Client: My target is ribonuclease K6 from Saimiri sciureus: IPKHLTKARWFEIQHIRPSPLQCNRAMNGINNYTQHCKPQNTFLHDSFQNVAAVCDLLSITCKNGYHNCHQSLKPVNMTDCRLTSGSYPQCRYSTAAQYKLFIIACEPPQKSDPPYNLVPVHLDSIL

My starting antibody Fv is: VH: QVQLVQSGAEVKKPGASVKVSCKAFGYTFTKHEMHWVRQAPGQGLEWVGWINGNNGETNYAQKFQGRVTMTRDTSISTAYMELSRLRSDDTAVYYCARYSIGPYAADIWGQGTMVTVSS VL: DIQMTQSPSSVSASVGDRVTIACRASESIRNFLNWYQQRPGKAPQLLIYAADYLHSGVPSRFSGSGSGTDFTLTINSLQPEDFATYYCQQAGRPPLTFGGGTKLEIK

Predicted starting complex, target first:
Amino acid sequence: IPKHLTKARWFEIQHIRPSPLQCNRAMNGINNYTQHCKPQNTFLHDSFQNVAAVCDLLSITCKNGYHNCHQSLKPVNMTDCRLTSGSYPQCRYSTAAQYKLFIIACEPPQKSDPPYNLVPVHLDSIL
Amino acid sequence: QVQLVQSGAEVKKPGASVKVSCKAFGYTFTKHEMHWVRQAPGQGLEWVGWINGNNGETNYAQKFQGRVTMTRDTSISTAYMELSRLRSDDTAVYYCARYSIGPYAADIWGQGTMVTVSS
Amino acid sequence: DIQMTQSPSSVSASVGDRVTIACRASESIRNFLNWYQQRPGKAPQLLIYAADYLHSGVPSRFSGSGSGTDFTLTINSLQPEDFATYYCQQAGRPPLTFGGGTKLEIK
């Protein structure tokens, strides 16, 4: 997690884009923080507020066995970005649209996070 | 006012079964898990398992697999824990507790049900 | 299973003292650590969740700290009603195991 970012803010930077975007441009916002080409990333085309509301649903088991995951009730539009060539800063990605359910891990907010009961911190899987 | 009210104390012989009830008041039963925790006399707390109030899915500690069954009746906001093939070391107070998603913790507890297993 | 080890198992203290109780997990549980208080003859009550969040209605003399494997409950300026047994619980991965408890007694 980049310095001075909360887990929830980093989740938002990586995974929330209200409308479809070109992966080569959108991935710059992530790769500039980490100084390398992230191999794969999914952007959810919805608001942070709507995605965070999924944290209010009953919990399910995450891939790592923790019980702080929550599954969306409805599919959302999303974009799958996969690294095809290049090295930082010239990362080249394929772009694929999808319409799927998602599972997020949630935690209590950190000091500077929005005052929700829980905030999303990790995208666990797509269904 | 949010509360959990459990069924009364039980005295059982080894080999029998016991079914403890836990009725919820003051909150939406189907939006929470119900956890069961036991405490043998003079001992610490031991997690038994949970039941999802909405869909009835369960998770049991391995120690109780095959002997415990958790159910619920959403029409009366009640959870149940049944423990079979009782042994003397099952003598304990059995608590139900509402597990709240916000804190991921047991924030409301029932009063406890003493189950005594003796020959 | 994740084992939770509390220390000390008991502590004697006077009203007004500062008391510290430790809890150690056998593997990292991040901040998924709860503290409960149990007064004699009563059901447990939630004190702290997510390692350092005070539950509603809990006096500010209680505080929690730690992450990963090592956690601490601190009671500042001990009051008569604080003489009880304290349990930690990991809340990350089932089974959601408790520590063995720390009995706080009046000296």

Where do they meet?

Consultant: At a site made mostly of loops, around target residues L58, S59, G65 to H70, E107 to P109, and L118. Every structure and outcome here is computed, and none is measured at the bench. Binder residues carry H: or L: for the heavy or light chain, target residues have no prefix, and numbering is sequential along each chain.

Client: The first round is L:P94T, at a CDR-L3 proline that only grazes G65. What does it do to binding?

Consultant: It is predicted to impair it, so the starting design remains the incumbent, our best so far. Threonine also just grazes G65, while L:R30 leaves Y66 and nears the like-charged K7. The proline may help shape its loop.

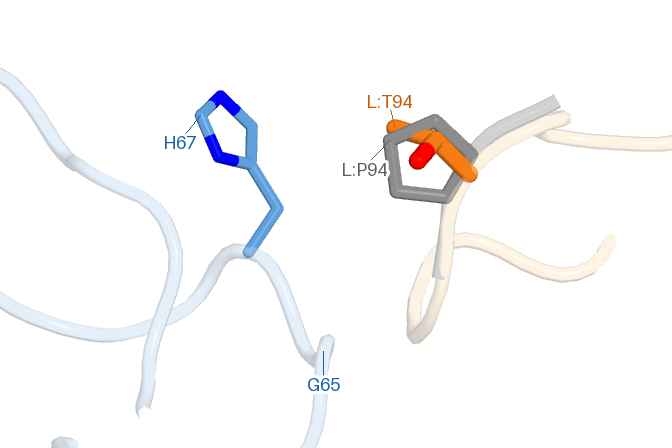
L:P94T is shown near G65 and H67, with the old side chain gray, the new one orange and target residues blue. Dashes in these pictures mark polar contacts in a single prediction; the text counts only contacts that most of the models share.

Client: L:F32 rests against Y66, N68 and E107, and L:R93 against G65 and Y66. Is L:F32N with L:R93T an improvement?

Consultant: No, it is a large predicted step backward. No reliable bound arrangement emerges. Smaller polar side chains may cover Y66 poorly, but neither replacement can be blamed alone.

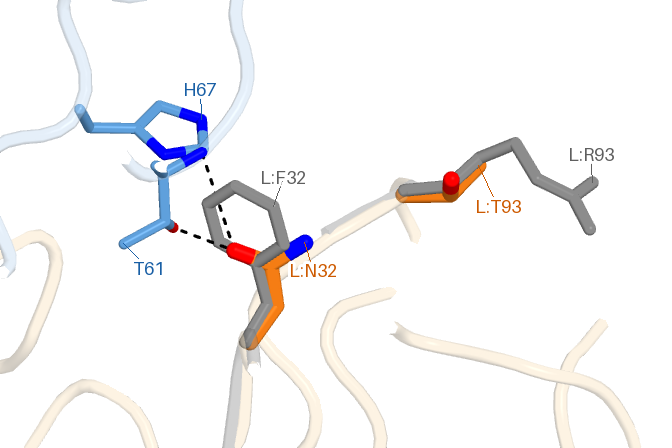
L:F32N and L:R93T are shown with T61 and H67, the old binder overlaid on the new pose.

Client: H:G102 in CDR-H3 brushes P108, N117 and L118. Would H:G102M be a step backward?

Consultant: No, the prediction is more like standing still, and glycine stays. Methionine settles against N117 while H:I101 loses L58, so gain and loss may cancel.

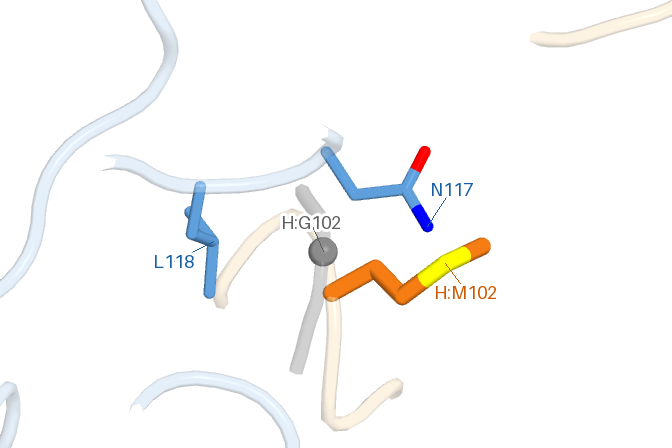
H:G102M is shown with N117 and L118.

Client: H:I101 leans on L58. Would H:I101P make the binder better?

Consultant: Probably, yes: it looks slightly better and becomes the incumbent. Proline only skims C55, L57, S59, H70 and L118, so contacts don't explain the gain. Its ring may steady CDR-H3 by restricting the backbone.

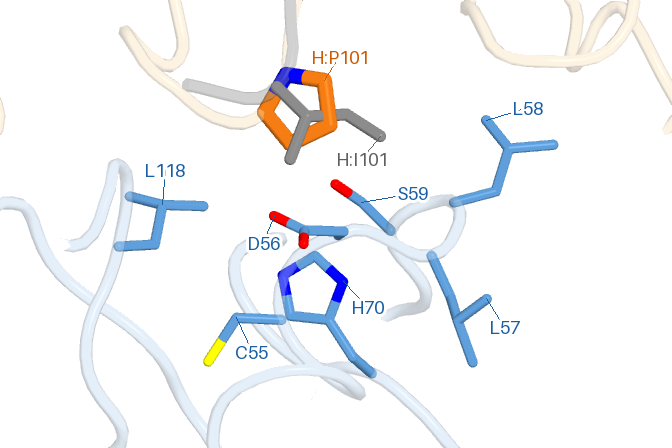
H:I101P is shown with C55 to S59, H70 and L118.

Client: Would L:F32Q, replacing the CDR-L1 ring against Y66, N68 and E107, outcompete the incumbent?

Consultant: No, it is expected to lose heavily. Of those partners glutamine keeps only Y66, and L:R30 slips off Y66 and approaches K7. A flexible amide seems a poor substitute for a broad, flat ring here.

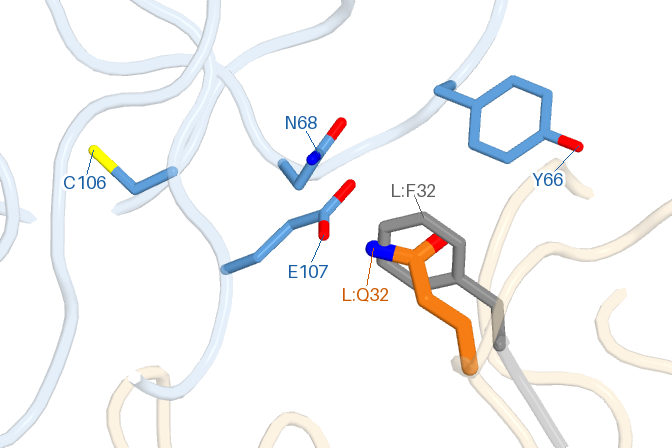
L:F32Q is shown with Y66, N68, C106 and E107.

Client: L:R93 lies along G65 and Y66. With L:R93K, would binding suffer?

Consultant: No, predicted binding actually improves slightly, and lysine is carried forward. It keeps the positive charge and both partners, so the contacts leave this small gain unexplained.

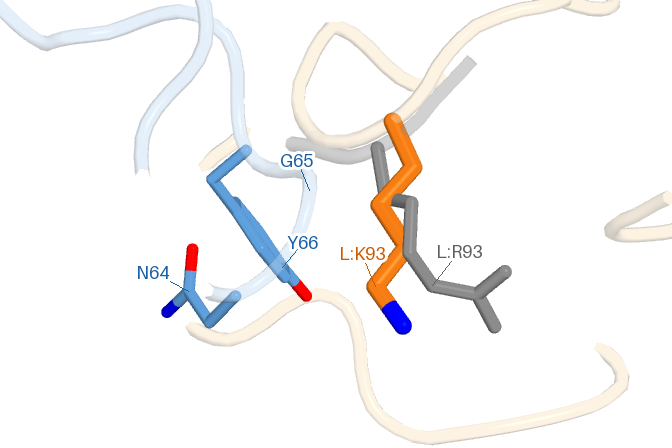
L:R93K is shown with N64, G65 and Y66.

Client: H:Y104 in CDR-H3 nestles against N68, H70 and L118, hydrogen bonding to H70 and the backbones of N68 and C106. How does H:Y104I affect binding?

Consultant: It impairs modelled binding severely. Isoleucine scarcely reaches N68, C106 and L118, and new L58 contacts from H:N52 and H:P101 don't compensate. It probably lacks both the ring's reach and the hydroxyl's ability to hydrogen bond.

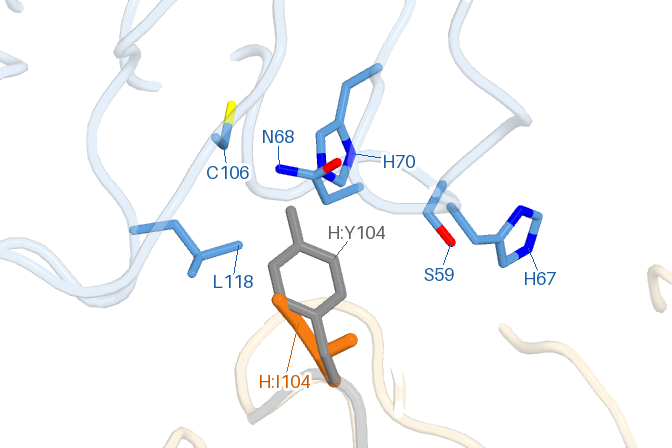
H:Y104I is shown with N68, H70, C106 and L118.

Client: In the incumbent, H:P101 touches H70 and L:R30 touches Y66. Is H:P101R with L:R30D an improvement?

Consultant: No, it is a computed step backward. H:R101 bonds to the D56 backbone and lies against L57 and L58, but L:D30 sits near the like-charged E107, and H:Y104 loses its packing with H70. Repulsion or a disturbed CDR-H3 could be responsible; this round can't separate them.

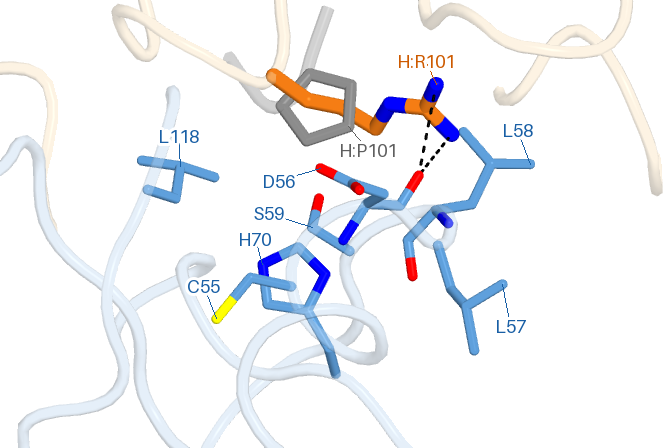
H:P101R is shown with D56, L57, L58 and H70.

Client: H:Y104S replaces the tyrosine bonded to N68, H70 and C106, and L:I29M a residue that hardly meets Y66. Would the pair be a step backward?

Consultant: Yes, predicted binding worsens greatly. The binder finds no dependable placement. Serine is plausibly too short to do tyrosine's work, though L:I29M may contribute.

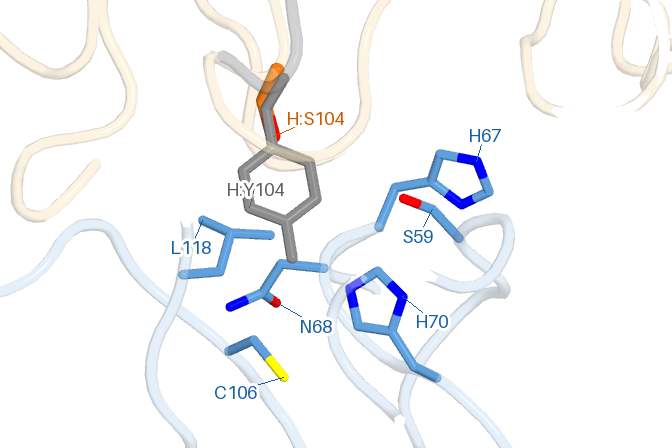
H:Y104S is shown with N68, H70, C106 and L118.

Client: L:I29 grazes Y66, and L:K93 covers G65 and Y66. Would L:I29F with L:K93Y make the binder better?

Consultant: Probably not; it looks far worse. The modelled complex is too uncertain to read contacts from. Added rings might crowd the loops around Y66, but their separate effects are unknown.

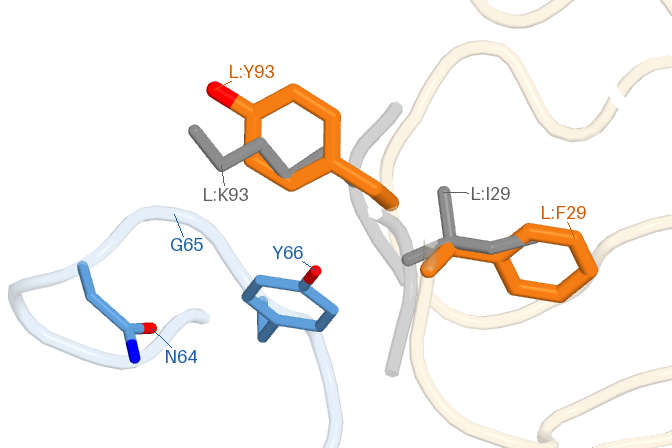
L:I29F and L:K93Y are shown with N64, G65 and Y66.

Client: L:G92 in CDR-L3 hydrogen bonds to H67, backbone to backbone. Would L:G92F outcompete the incumbent?

Consultant: No, it is predicted to lose by a wide margin. No convincing docking emerges. That bond probably needs a close approach or a backbone shape that a bulky side chain prevents.

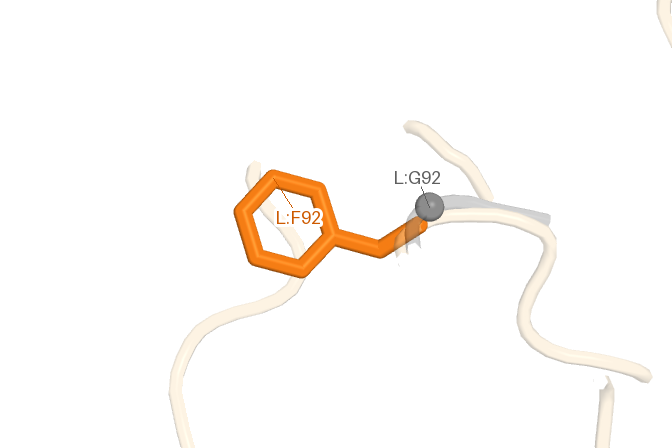
L:G92F is shown with the old binder overlaid on the new pose and no target residue near enough to draw.

Client: H:Y104F removes just the hydroxyl from the tyrosine bonded to N68, H70 and C106. Would binding suffer?

Consultant: Yes, computed binding suffers. The ring still meets N68 and L118, but the hydrogen bonds and H70 packing vanish. The loss is milder than with isoleucine, suggesting that ring and hydroxyl both contribute.

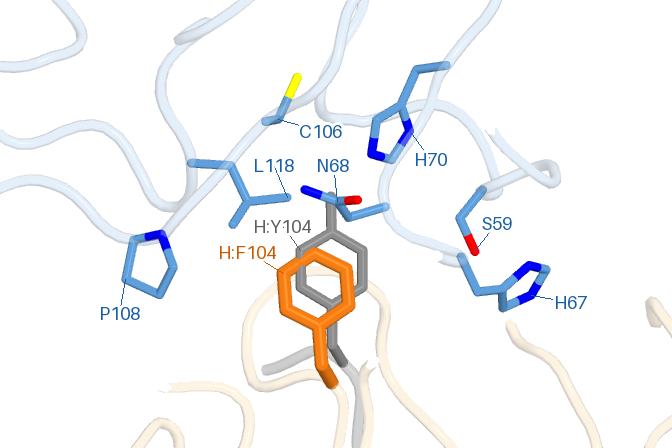
H:Y104F is shown with N68, H70, C106 and L118.

Client: L:L96 in CDR-L3 has no lasting contact with the target. What does L:L96F do to binding?

Consultant: It improves predicted binding and joins the incumbent. Phenylalanine reaches H67, a histidine also engaged by H:E33, H:W50 and L:G92. The larger ring likely fills space that leucine leaves open.

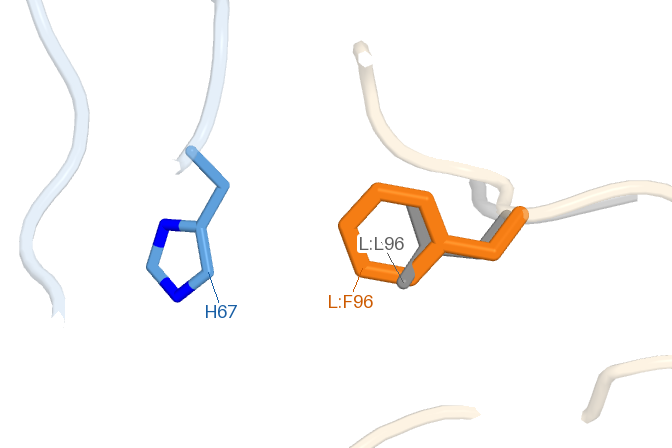
L:L96F is shown with H67.

Client: L:R30 in CDR-L1 now rests on Y66 and forms a salt bridge with E107. Is L:R30Y an improvement?

Consultant: No, the prediction is probably a step backward, so arginine stays. Tyrosine keeps Y66 without the salt bridge, and H:Y104 loses its bond to the C106 backbone. It is unclear whether either loss is the cause.

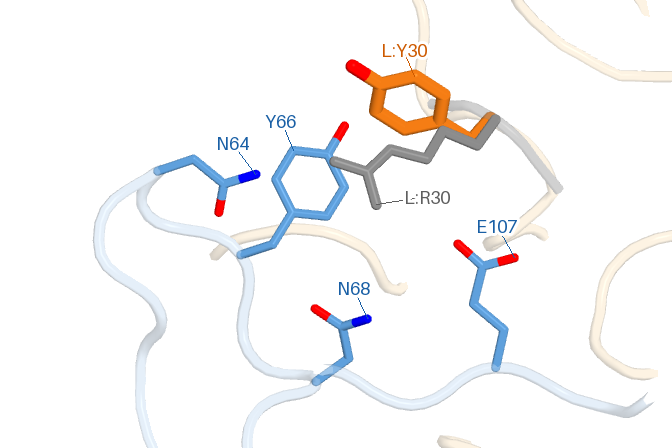
L:R30Y is shown with N64, Y66, N68 and E107.

Client: Would L:R30D alone, reversing the charge beside Y66 and E107, be a step backward?

Consultant: No, modelled binding stands about still, and the incumbent is kept. Aspartate only brushes Y66, while H:Y104 gains packing with C106 and L:Y49 with P108, perhaps compensating. The salt bridge therefore seems dispensable. That casts suspicion on H:P101R in the earlier pair, though the incumbent has since changed.

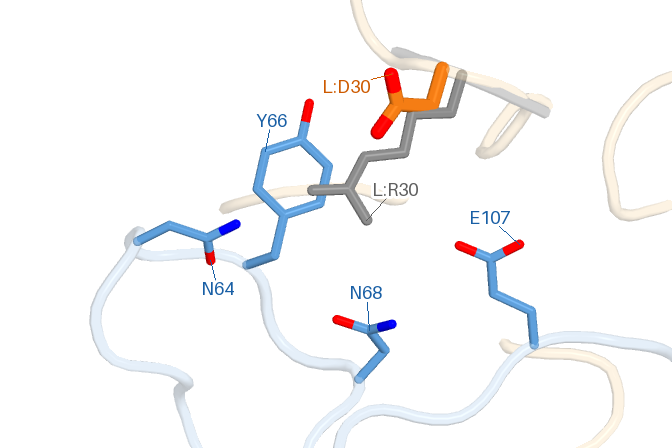
L:R30D is shown with N64, Y66, N68 and E107.

Client: In CDR-L2, L:A50 and L:Y53 both touch P108, and the tyrosine bonds to the P109 backbone. Would L:A50W with L:Y53R make the binder better?

Consultant: Probably, yes; the pair is predicted to be better, and both are carried forward. Tryptophan spans E107 and P108, arginine keeps only the P109 bond, and H:Y104 gains packing with C106. Wider coverage may help, but this round credits neither replacement alone.

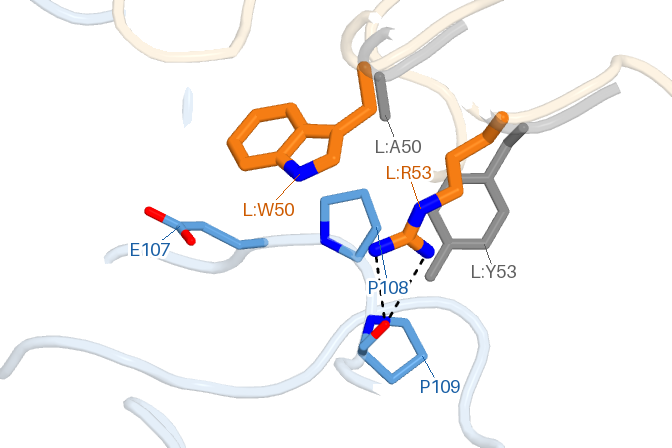
L:A50W and L:Y53R are shown with E107, P108 and P109.

Client: L:F32 sits against Y66 and N68, and L:G92 bonds to the H67 backbone. Would L:F32R with L:G92K outcompete the incumbent?

Consultant: No, it is expected to lose badly. There is no trustworthy pose to inspect. Each position has already fared poorly when changed alone, so both losing the ring and crowding the backbone could matter.

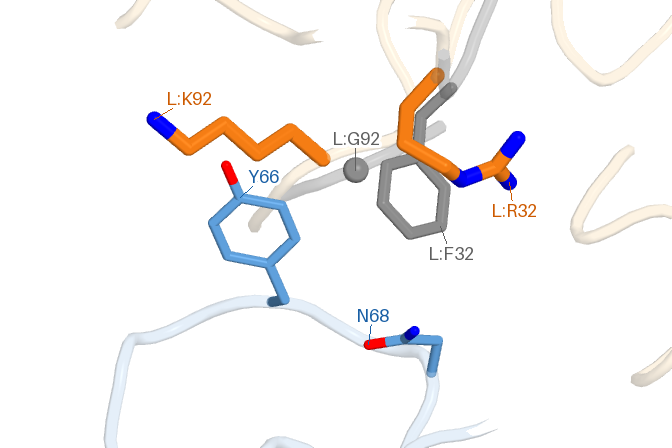
L:F32R and L:G92K are shown with Y66 and N68.

Client: L:W50 covers E107 and P108. If L:W50A restores alanine, would binding suffer?

Consultant: Yes, predicted binding suffers slightly, so tryptophan stays. Alanine keeps only P108, and H:Y104 loses its C106 packing, although the H:G102 backbone gains a bond to N117. This suggests a modest benefit from the large ring itself.

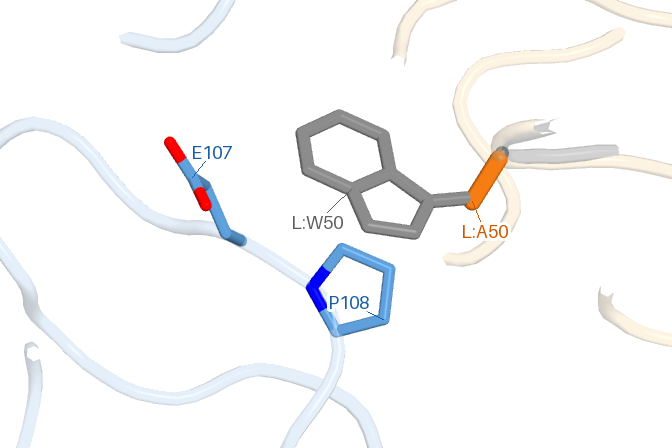
L:W50A is shown with E107 and P108.

Client: L:R53 bonds to the P109 backbone. What does the reversal L:R53Y do to binding?

Consultant: It has essentially no predicted effect, and arginine remains. Tyrosine makes the same bond and adds contact with P108. Together, the reversals point to L:W50 as the likelier source of that pair's gain.

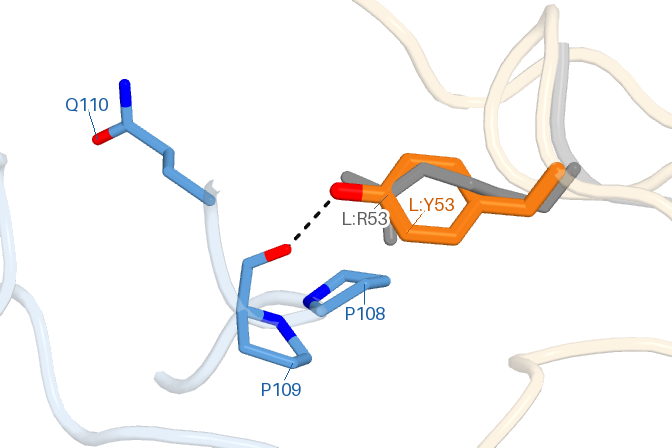
L:R53Y is shown with P108, P109 and Q110.

Client: Which design comes out best overall?

Consultant: The one carrying H:I101P, L:A50W, L:Y53R, L:R93K and L:L96F. It is predicted to bind far better than the start, with a confidently modelled interface: VH: QVQLVQSGAEVKKPGASVKVSCKAFGYTFTKHEMHWVRQAPGQGLEWVGWINGNNGETNYAQKFQGRVTMTRDTSISTAYMELSRLRSDDTAVYYCARYSPGPYAADIWGQGTMVTVSS VL: DIQMTQSPSSVSASVGDRVTIACRASESIRNFLNWYQQRPGKAPQLLIYWADRLHSGVPSRFSGSGSGTDFTLTINSLQPEDFATYYCQQAGKPPFTFGGGTKLEIK

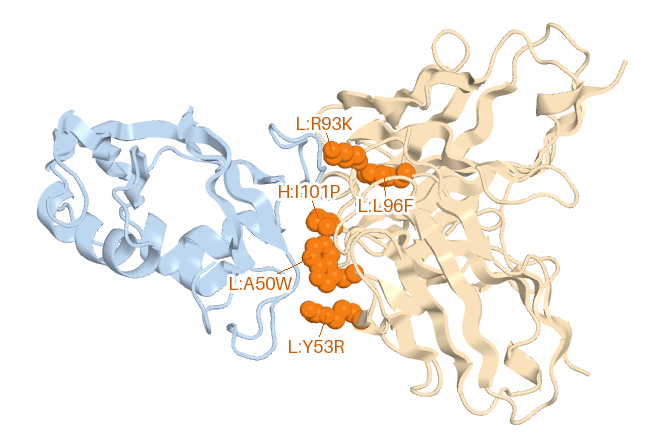
The whole final complex is shown with the target pale blue, the binder pale orange and side chains that differ from the start as orange spheres.

Client: So what does this target want from a binder?

Consultant: The predictions favor aromatic side chains in particular places. At H:104 they favor tyrosine, which fits among N68, H70, C106 and L118 and adds hydrogen bonds. They also favor L:F32 against Y66 and N68, and glycine at L:92 for the backbone bond to H67. Larger rings appear useful where there is surface left to reach, as with L:F96 at H67 and, modestly, L:W50 over E107 and P108. H:E33 and H:W50 also hold H67, but their importance is untested.

Proline at H:101 and lysine at L:93 are slight preferences. Charge seems less decisive than fit: L:30 accepts arginine or aspartate, though probably not tyrosine, and L:53 accepts arginine or tyrosine, both bonding to the P109 backbone.

The predictions argue against swapping L:P94 for threonine, trading the L:F32 ring for a polar side chain, adding bulk at L:G92, or stripping H:Y104 of its ring or hydroxyl.